Substitutions in a minibinder against signal peptidase II

The target is bacterial signal peptidase II.

Target sequence: MSAFPTPELDKILKEKDIQGEQQRQTLLAKTQQWLHENAVKYGINRAYIFGSVTRPYKFHPGSDVDIAVENINPELHFEAISILSYYLGREVDIILLKNCHFAHRIREEGILWTTDN

Starting binder sequence: DKNFNADQLLFMYKILIKVMKRRIKSKVKYLKENGEKDKKELKKEKKKYKKVLKDAIKKLEKAAKKSGDDGPVKEFKKDFKEFKKDVKDLINQ

A model of the two together, with the target as the first chain:
Amino acid sequence: MSAFPTPELDKILKEKDIQGEQQRQTLLAKTQQWLHENAVKYGINRAYIFGSVTRPYKFHPGSDVDIAVENINPELHFEAISILSYYLGREVDIILLKNCHFAHRIREEGILWTTDN
Amino acid sequence: DKNFNADQLLFMYKILIKVMKRRIKSKVKYLKENGEKDKKELKKEKKKYKKVLKDAIKKLEKAAKKSGDDGPVKEFKKDFKEFKKDVKDLINQ
């Protein structure tokens, strides 16, 4: 079994990985900025960003951005989802940790945001 | 806060439908993997989502009245009808 030399394909794939990683870092930063500016309005004082957006080179063009929160005003919950999705230009979910069967893993592995910032 | 026009609301609400479908799909998968057959909480969640989307239609209608173009309202009502069918299918599979 032999491999063909494919330097042009290899270059394209590497550039795609770099672009995806740049997109990941940009979206992560925008998510943190949005929380900084808006979290108190929605009743969020402690949140975790989790999933592929938090893992280097694991974010793809179709990937979602996911946030888990300890608290959120239930009357504003879907408004927050809608507005953050608009701000990021992609699908976003904001889940309540008390309703989440894998909350322990999120608290251990997620990127913490708090009002203490 | 910021007032969104009908096209912006349509964009936001289409994404909201995708999120709602994803949540239901994930819970259906979780229940199947754990052998749970009681769908009471899924049906309650579906009712909650329908109410949120009906309220979204009202907001969209208000924005469309201001612009004089009901195209986004017609499109989202079609999306809502499709959502109801898709969620029914997901829960009943």

Nothing here has been measured in a binding experiment: all structures and outcomes are computational predictions.

1. The reference is the best design so far, initially the starting binder. What does V19W, in its first helix, do? Result: Computed binding goes down sharply. Val19 rests against the target's Glu91 and Asp93. Tryptophan reaches target His77, Phe78 and Ile81 and hydrogen-bonds to Asp93 and the Ile94 backbone, while binder Lys18 gains a salt bridge to target Glu91. However, binder Arg22 loses its salt bridges to target Asp64 and Asp66, and binder Arg23 loses its hydrogen bond to the Ile94 backbone. The large ring probably displaces interactions worth more than those it adds. Only improvements are carried forward, so the reference stands.

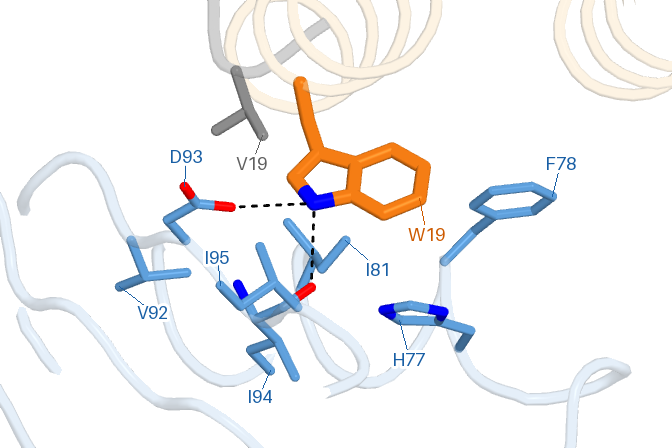
V19W, with the old side chain gray, the new one orange and target residues, including His77, Phe78, Asp93 and Ile94, blue. Each close-up shows one of several predicted models, with close polar atoms joined by dashes; the text counts only contacts that most of the models share.

2. How does the binder respond to D1N, in its N-terminal loop? Result: Computed binding is essentially unchanged. Asp1 forms a salt bridge with target Lys41, whereas neutral asparagine finds no lasting partner. A charge pair at a presumably mobile chain end seems to contribute little.

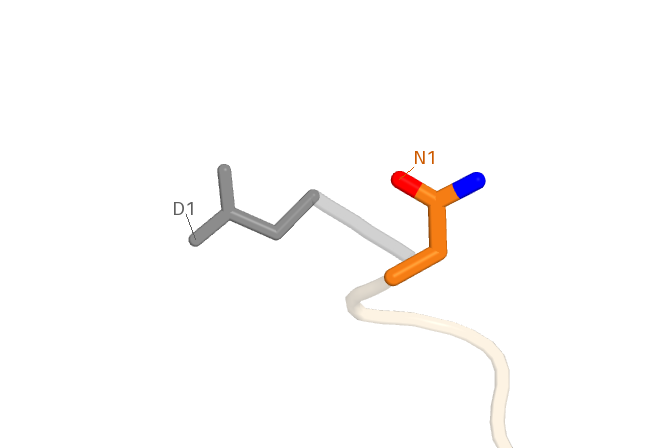
D1N, with the old binder laid onto the new pose and no target residue near enough to draw.

3. What happens when D1Q in the loop is combined with M12A in the first helix? Result: The modelled interface deteriorates. Gln1 only grazes target Lys41, with no salt bridge. Met12 lies across Ser82, Ile83 and Tyr86 on a target helix, but alanine reaches only Ser82. Since losing the same salt bridge makes little difference in variant 2, the lost methionine packing is the likelier cause, although M12A is not tested alone.

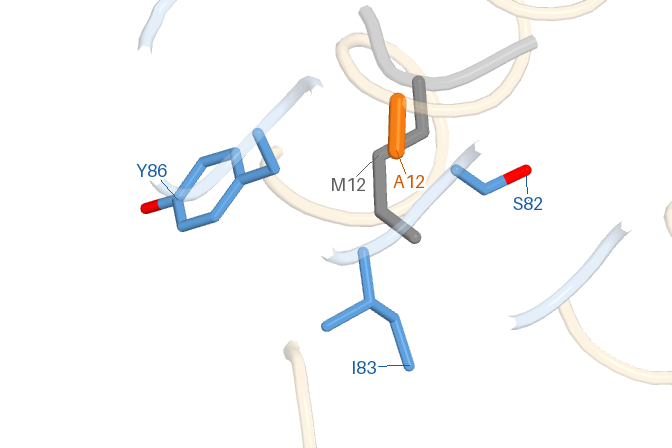
M12A beside target Ser82, Ile83 and Tyr86.

4. What follows from Q8Y, early in the binder's first helix? Result: Computed binding drops steeply. Gln8 both lies against target Tyr86 and hydrogen-bonds to it. The variant cannot be placed reliably on the target, so its contacts are unknown. A rigid, bulky ring may be unable to reproduce the fit of the slimmer amide.

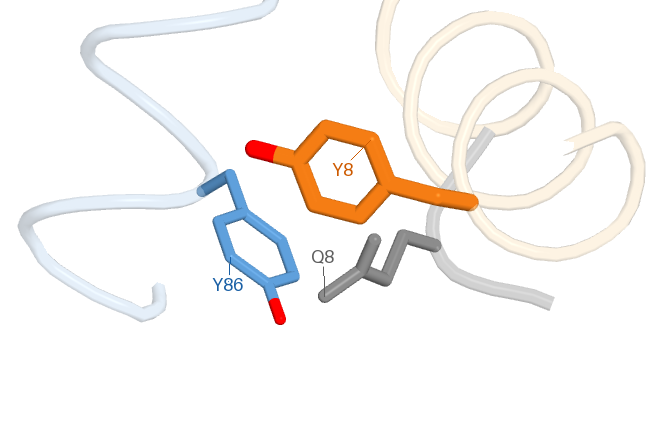
Q8Y and target Tyr86.

5. Does K18R, exchanging one positive side chain for another in the first helix, matter? Result: The modelled interface is about as good as before. Lys18 only brushes target Glu91, while arginine forms a salt bridge with it. Binder Arg22 already pairs with that glutamate, which may leave little to gain from another positive charge.

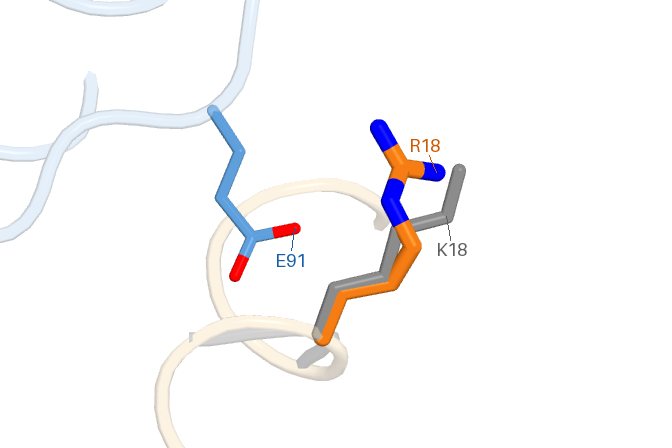
K18R next to target Glu91.

6. How does a variant fare with F11M in the first helix and Y49W in the second? Result: Computed binding goes down. Met11 still meets target Tyr86, as phenylalanine does, and Trp49 keeps the tyrosine's contact with target Phe78. Elsewhere, binder Lys18 settles against target Glu91, and binder Arg22 loses its salt bridge to target Asp66. That loss or a poorer fit of either new side chain could be responsible; the pair does not separate them.

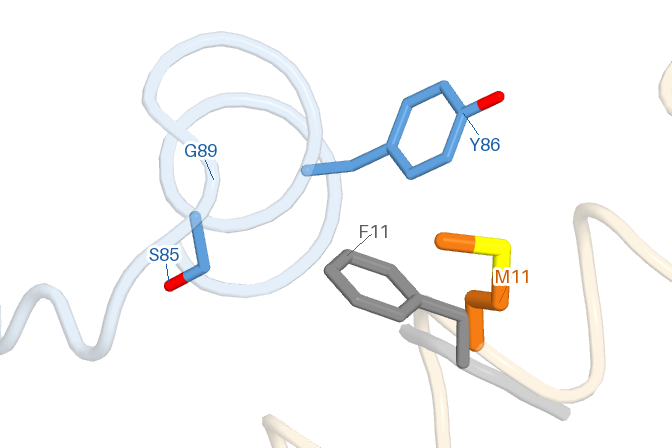
F11M near target Ser85, Tyr86 and Gly89.

7. What is the effect of I15E with R23Q, both in the first helix? Result: The modelled interface deteriorates severely. In the reference, Ile15 sits against target Ser85 and Glu91, and Arg23 forms a salt bridge with target Asp93 and a hydrogen bond to the Ile94 backbone. The variant has no dependable placement. Adding a negative charge and removing a positive one beside acidic target residues are both plausible causes.

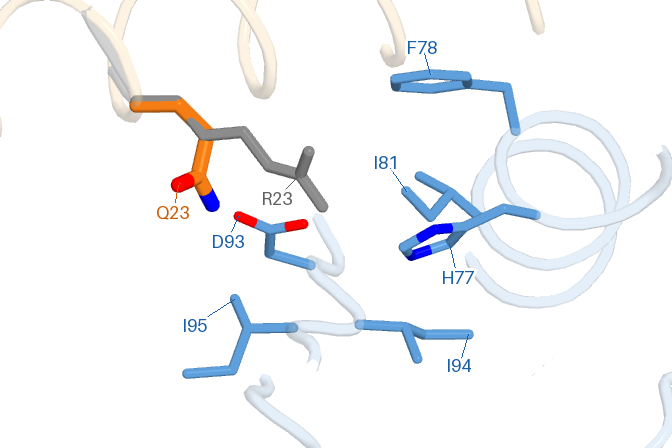
R23Q, with the variant laid onto the earlier design's pose, near target Phe78, Asp93 and Ile94.

8. What comes of pairing Y13T in the first helix with V52F in the second? Result: Computed binding falls. Tyr13 has a glancing contact with target Ser82, and threonine has no steady one. Phe52 touches target Phe78, as valine does, while binder Met12 loses contact with target Ile83. A shift in packing along the target helix may explain the decline, but it cannot be assigned to either substitution.

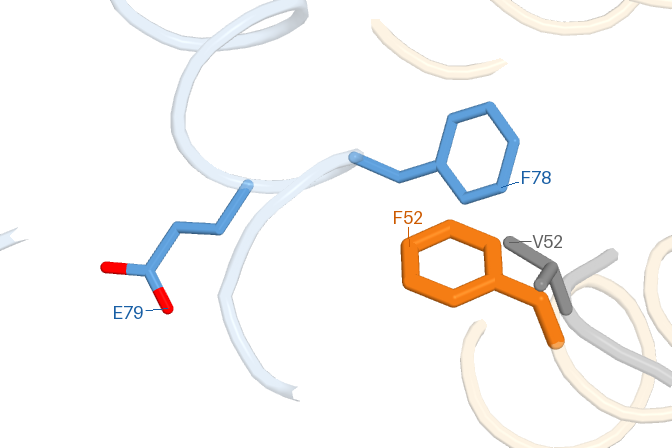
V52F beside target Phe78 and Glu79.

9. Suppose the first helix carries I15Q and R23N: what changes? Result: There is a large fall in computed binding. Gln15 keeps the isoleucine's contact with target Ser85, reaches Arg90 and hydrogen-bonds to the Glu91 backbone, and binder Lys18 also comes against Glu91. Asn23, however, scarcely reaches target Asp93, and the arginine's salt bridge and backbone hydrogen bond are gone. The new contacts apparently cannot make up for losing the long cation, the hydrophobic isoleucine, or both.

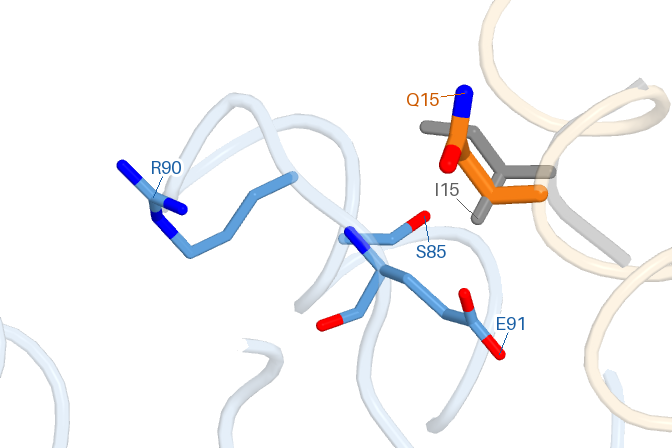
I15Q among target Ser85, Arg90 and Glu91.

10. What does V52Y, in the second helix, do on its own? Result: Computed binding holds roughly steady. Tyrosine lies against target Phe78 just as valine does, so this position appears to accept a ring without profiting from it. This hints that Y13T matters in variant 8, although tyrosine and phenylalanine need not behave alike.

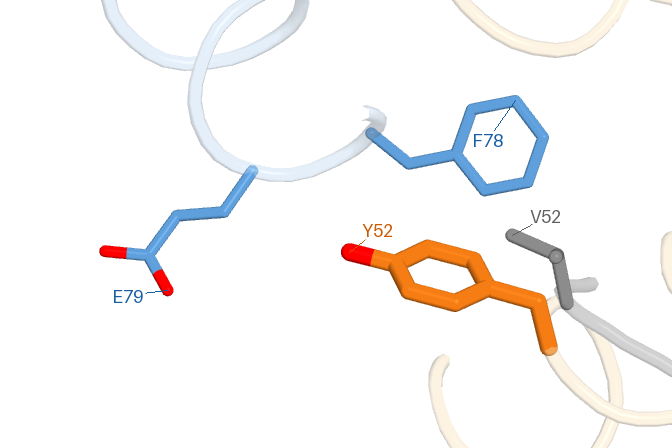
V52Y with target Phe78 and Glu79.

11. How do I15Q and V19H, a turn apart on the first helix, act together? Result: The modelled interface deteriorates greatly. Between them, binder Ile15 and Val19 cover target Ser85, Glu91 and Asp93. No trustworthy pose emerges for the variant, so there are no new contacts to interpret. Compact nonpolar side chains may suit this spot despite its charges, since even acidic residues offer carbon atoms to rest against.

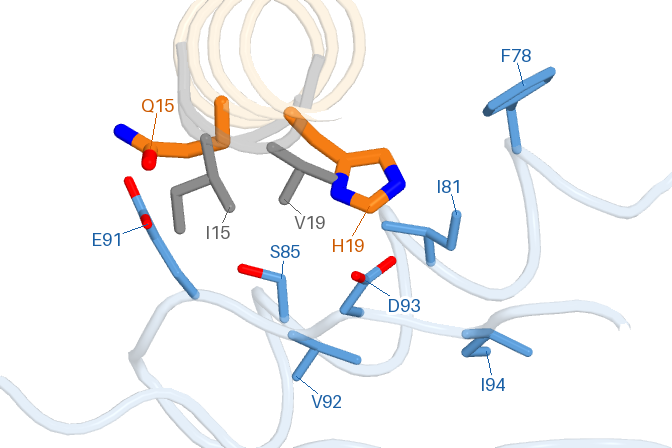
V19H and I15Q near target Ile81, Ser85, Glu91 and Asp93.

12. What happens with Q8F and I15V, both in the first helix? Result: Computed binding goes far down. Phe8 touches target Ile83 and Tyr86 but cannot make the glutamine's hydrogen bond. Val15, a carbon smaller than isoleucine, only skims target Ile81, Ser82 and Ser85 and no longer meets Glu91. Binder Phe4 also loses target Tyr86, and binder Met12 loses Ile83 and Tyr86. Together the substitutions seem to loosen the whole patch, with their shares unresolved.

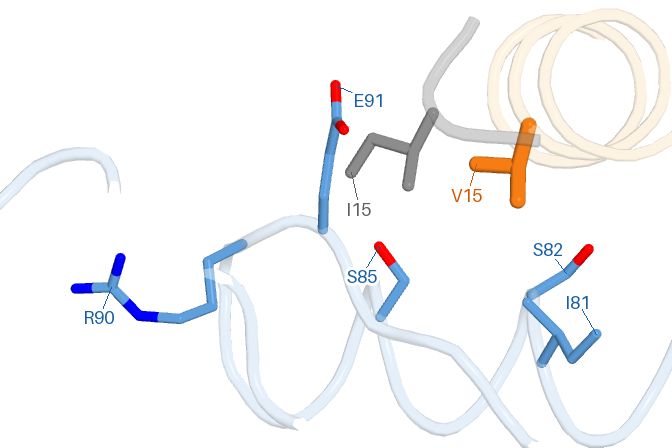
I15V amid target Ile81, Ser82, Ser85, Arg90 and Glu91.

13. What is the outcome of R22M, in the first helix? Result: The modelled interface deteriorates. Arg22 forms salt bridges with the target's Asp64, Asp66 and Glu91, whereas methionine makes no persistent contact. Methionine is long and flexible but uncharged, so this single substitution suggests that positive charge is what the acidic cluster favors.

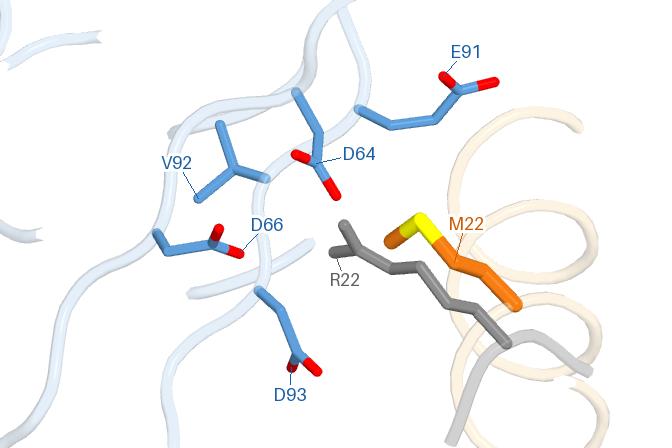
R22M facing target Asp64, Asp66 and Glu91.

14. How does L16F, in the middle of the first helix, turn out? Result: Computed binding declines sharply. Leu16 sits against target Phe78, while the phenylalanine variant has no reliable pose from which to read contacts. Both side chains are hydrophobic, so shape is the likely issue: a broad, flat ring may not fit where leucine does.

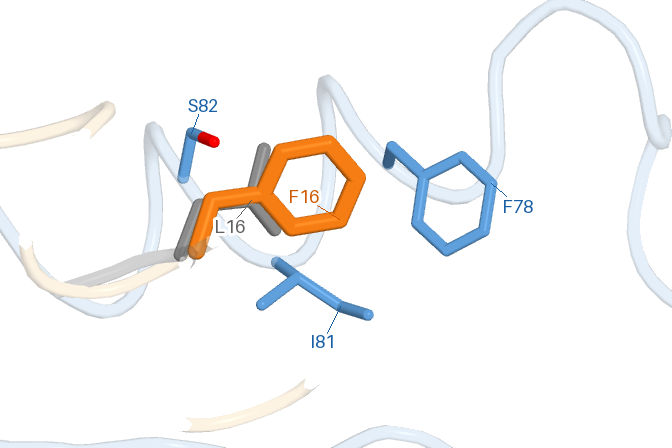
L16F beside target Phe78, Ile81 and Ser82.

15. What do D1S in the N-terminal loop and L90I in the third helix do? Result: There is no appreciable change in computed binding. Serine gives up the aspartate's salt bridge to target Lys41, which again looks dispensable. Neither leucine nor isoleucine at binder position 90 makes lasting contact with the target. The starting design is still the reference.

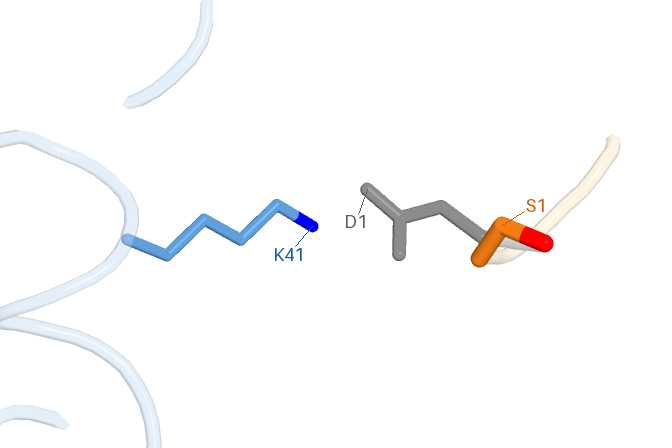
D1S and target Lys41.

16. How does the binder fare with F4W in the loop and Q8M in the first helix? Result: The modelled interface deteriorates markedly. Phe4 contacts target Ile83 and Tyr86, but tryptophan keeps only Tyr86. Met8 also lies against Tyr86, without the glutamine's hydrogen bond. Either substitution could contribute, though variants 4, 12 and 16 all replace Gln8 and all fall far below the reference, which suggests that its amide matters.

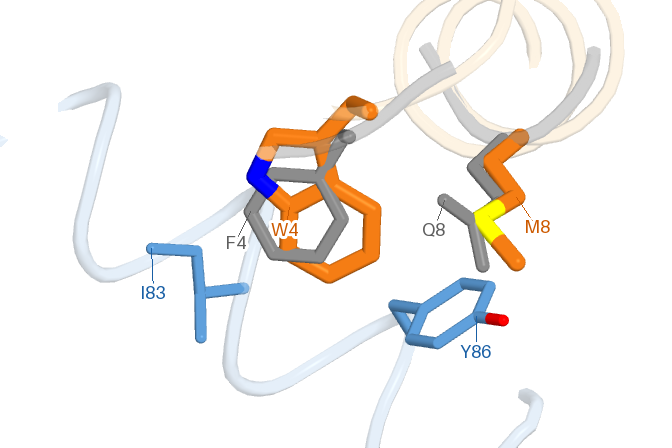
F4W and Q8M with target Ile83 and Tyr86.

17. What does the charge reversal K27E, late in the first helix, bring about? Result: Computed binding goes up. Lys27 has no steady partner on the target, whereas glutamate lies against His101, in a target loop, and hydrogen-bonds to it. A carboxylate can accept a hydrogen bond from the histidine ring, and this added contact probably explains the gain. The K27E variant becomes the reference.

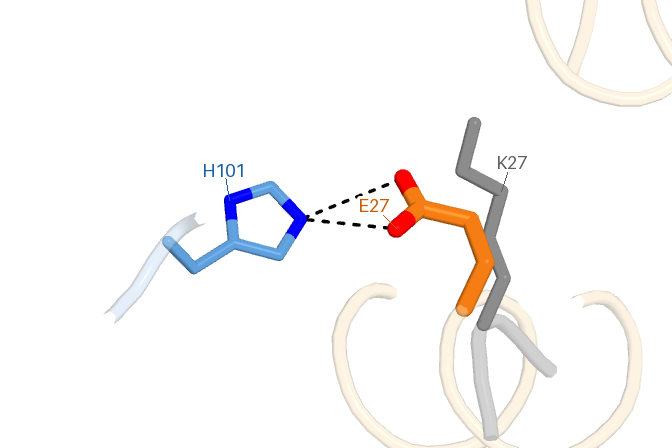
K27E next to target His101.

18. With Glu27 in place, what is the effect of F11W and Y30W, toward opposite ends of the first helix? Result: The modelled interface improves. Phe11 contacts target Tyr86, while Trp11 spreads over Ser85, Tyr86, Gly89 and Arg90. Trp30 keeps the tyrosine's contact with target His101. Binder Ile15 loses target Ser85, and binder Lys48 loses target Phe78. The wider coverage by Trp11 is a plausible source of the gain, but neither tryptophan is tested alone, so the credit belongs to the pair. Both are carried forward.

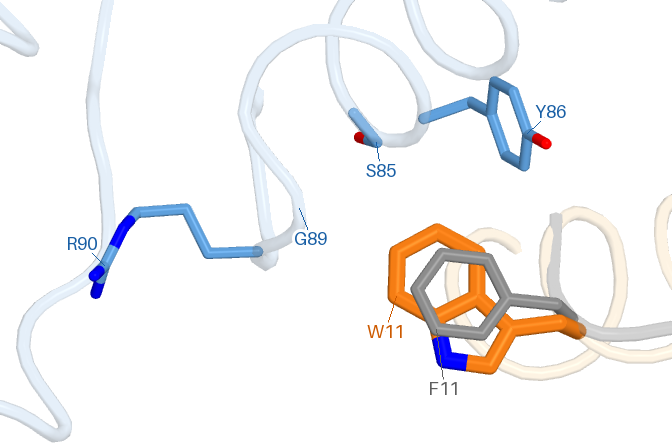
F11W against target Ser85, Tyr86, Gly89 and Arg90.

The best design overall is variant 18, which carries F11W, K27E and Y30W. Its computed binding is far above that of the starting design, and its interface is predicted with confidence.

Final binder sequence: DKNFNADQLLWMYKILIKVMKRRIKSEVKWLKENGEKDKKELKKEKKKYKKVLKDAIKKLEKAAKKSGDDGPVKEFKKDFKEFKKDVKDLINQ

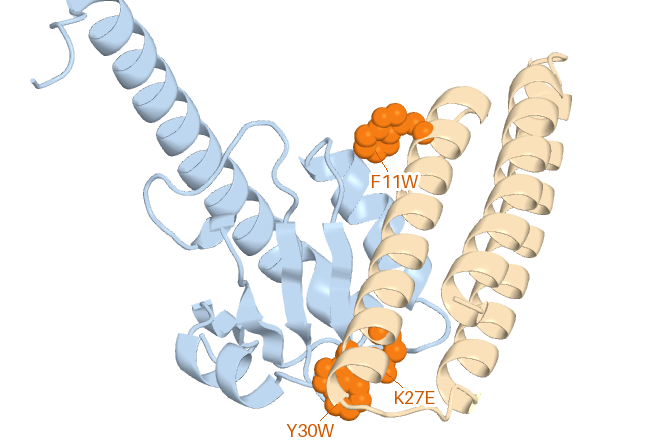
The whole final complex, with the target pale blue, the binder pale orange and the side chains that differ from the start as orange spheres.

Against this target, the predictions favor a binder whose first helix carries most of the interface. Around target Ile83 and Tyr86, they favor aromatic Phe4 from the preceding loop, hydrogen-bonding Gln8 and long, nonpolar Met12. Target Phe78 is met by the binder's Leu16, Met20, Tyr49 and Val52. Beside target Glu91 and Asp93, compact aliphatic Ile15 and Val19 are preferred, although Ile15 is only ever changed alongside another residue.

The target's acidic residues appear to call for long positive side chains: binder Arg22 for Asp64, Asp66 and Glu91, and, on the evidence of paired substitutions, binder Arg23 for Asp93. At target His101, the predictions favor a hydrogen-bond acceptor, binder Glu27. They also favor tryptophans at binder positions 11 and 30 taken together.

The changes to avoid, by these predictions, are bulky rings at binder positions 8, 16 and 19, neutral replacements for Arg22 or Arg23, a polar or smaller residue at 15, and probably a short one at 12. Binder positions 1, 18 and 90 tolerate some change, and 52 accepts tyrosine, all without evident benefit. Extra contacts do not by themselves raise computed binding, particularly when they come at the expense of the arginines' existing interactions.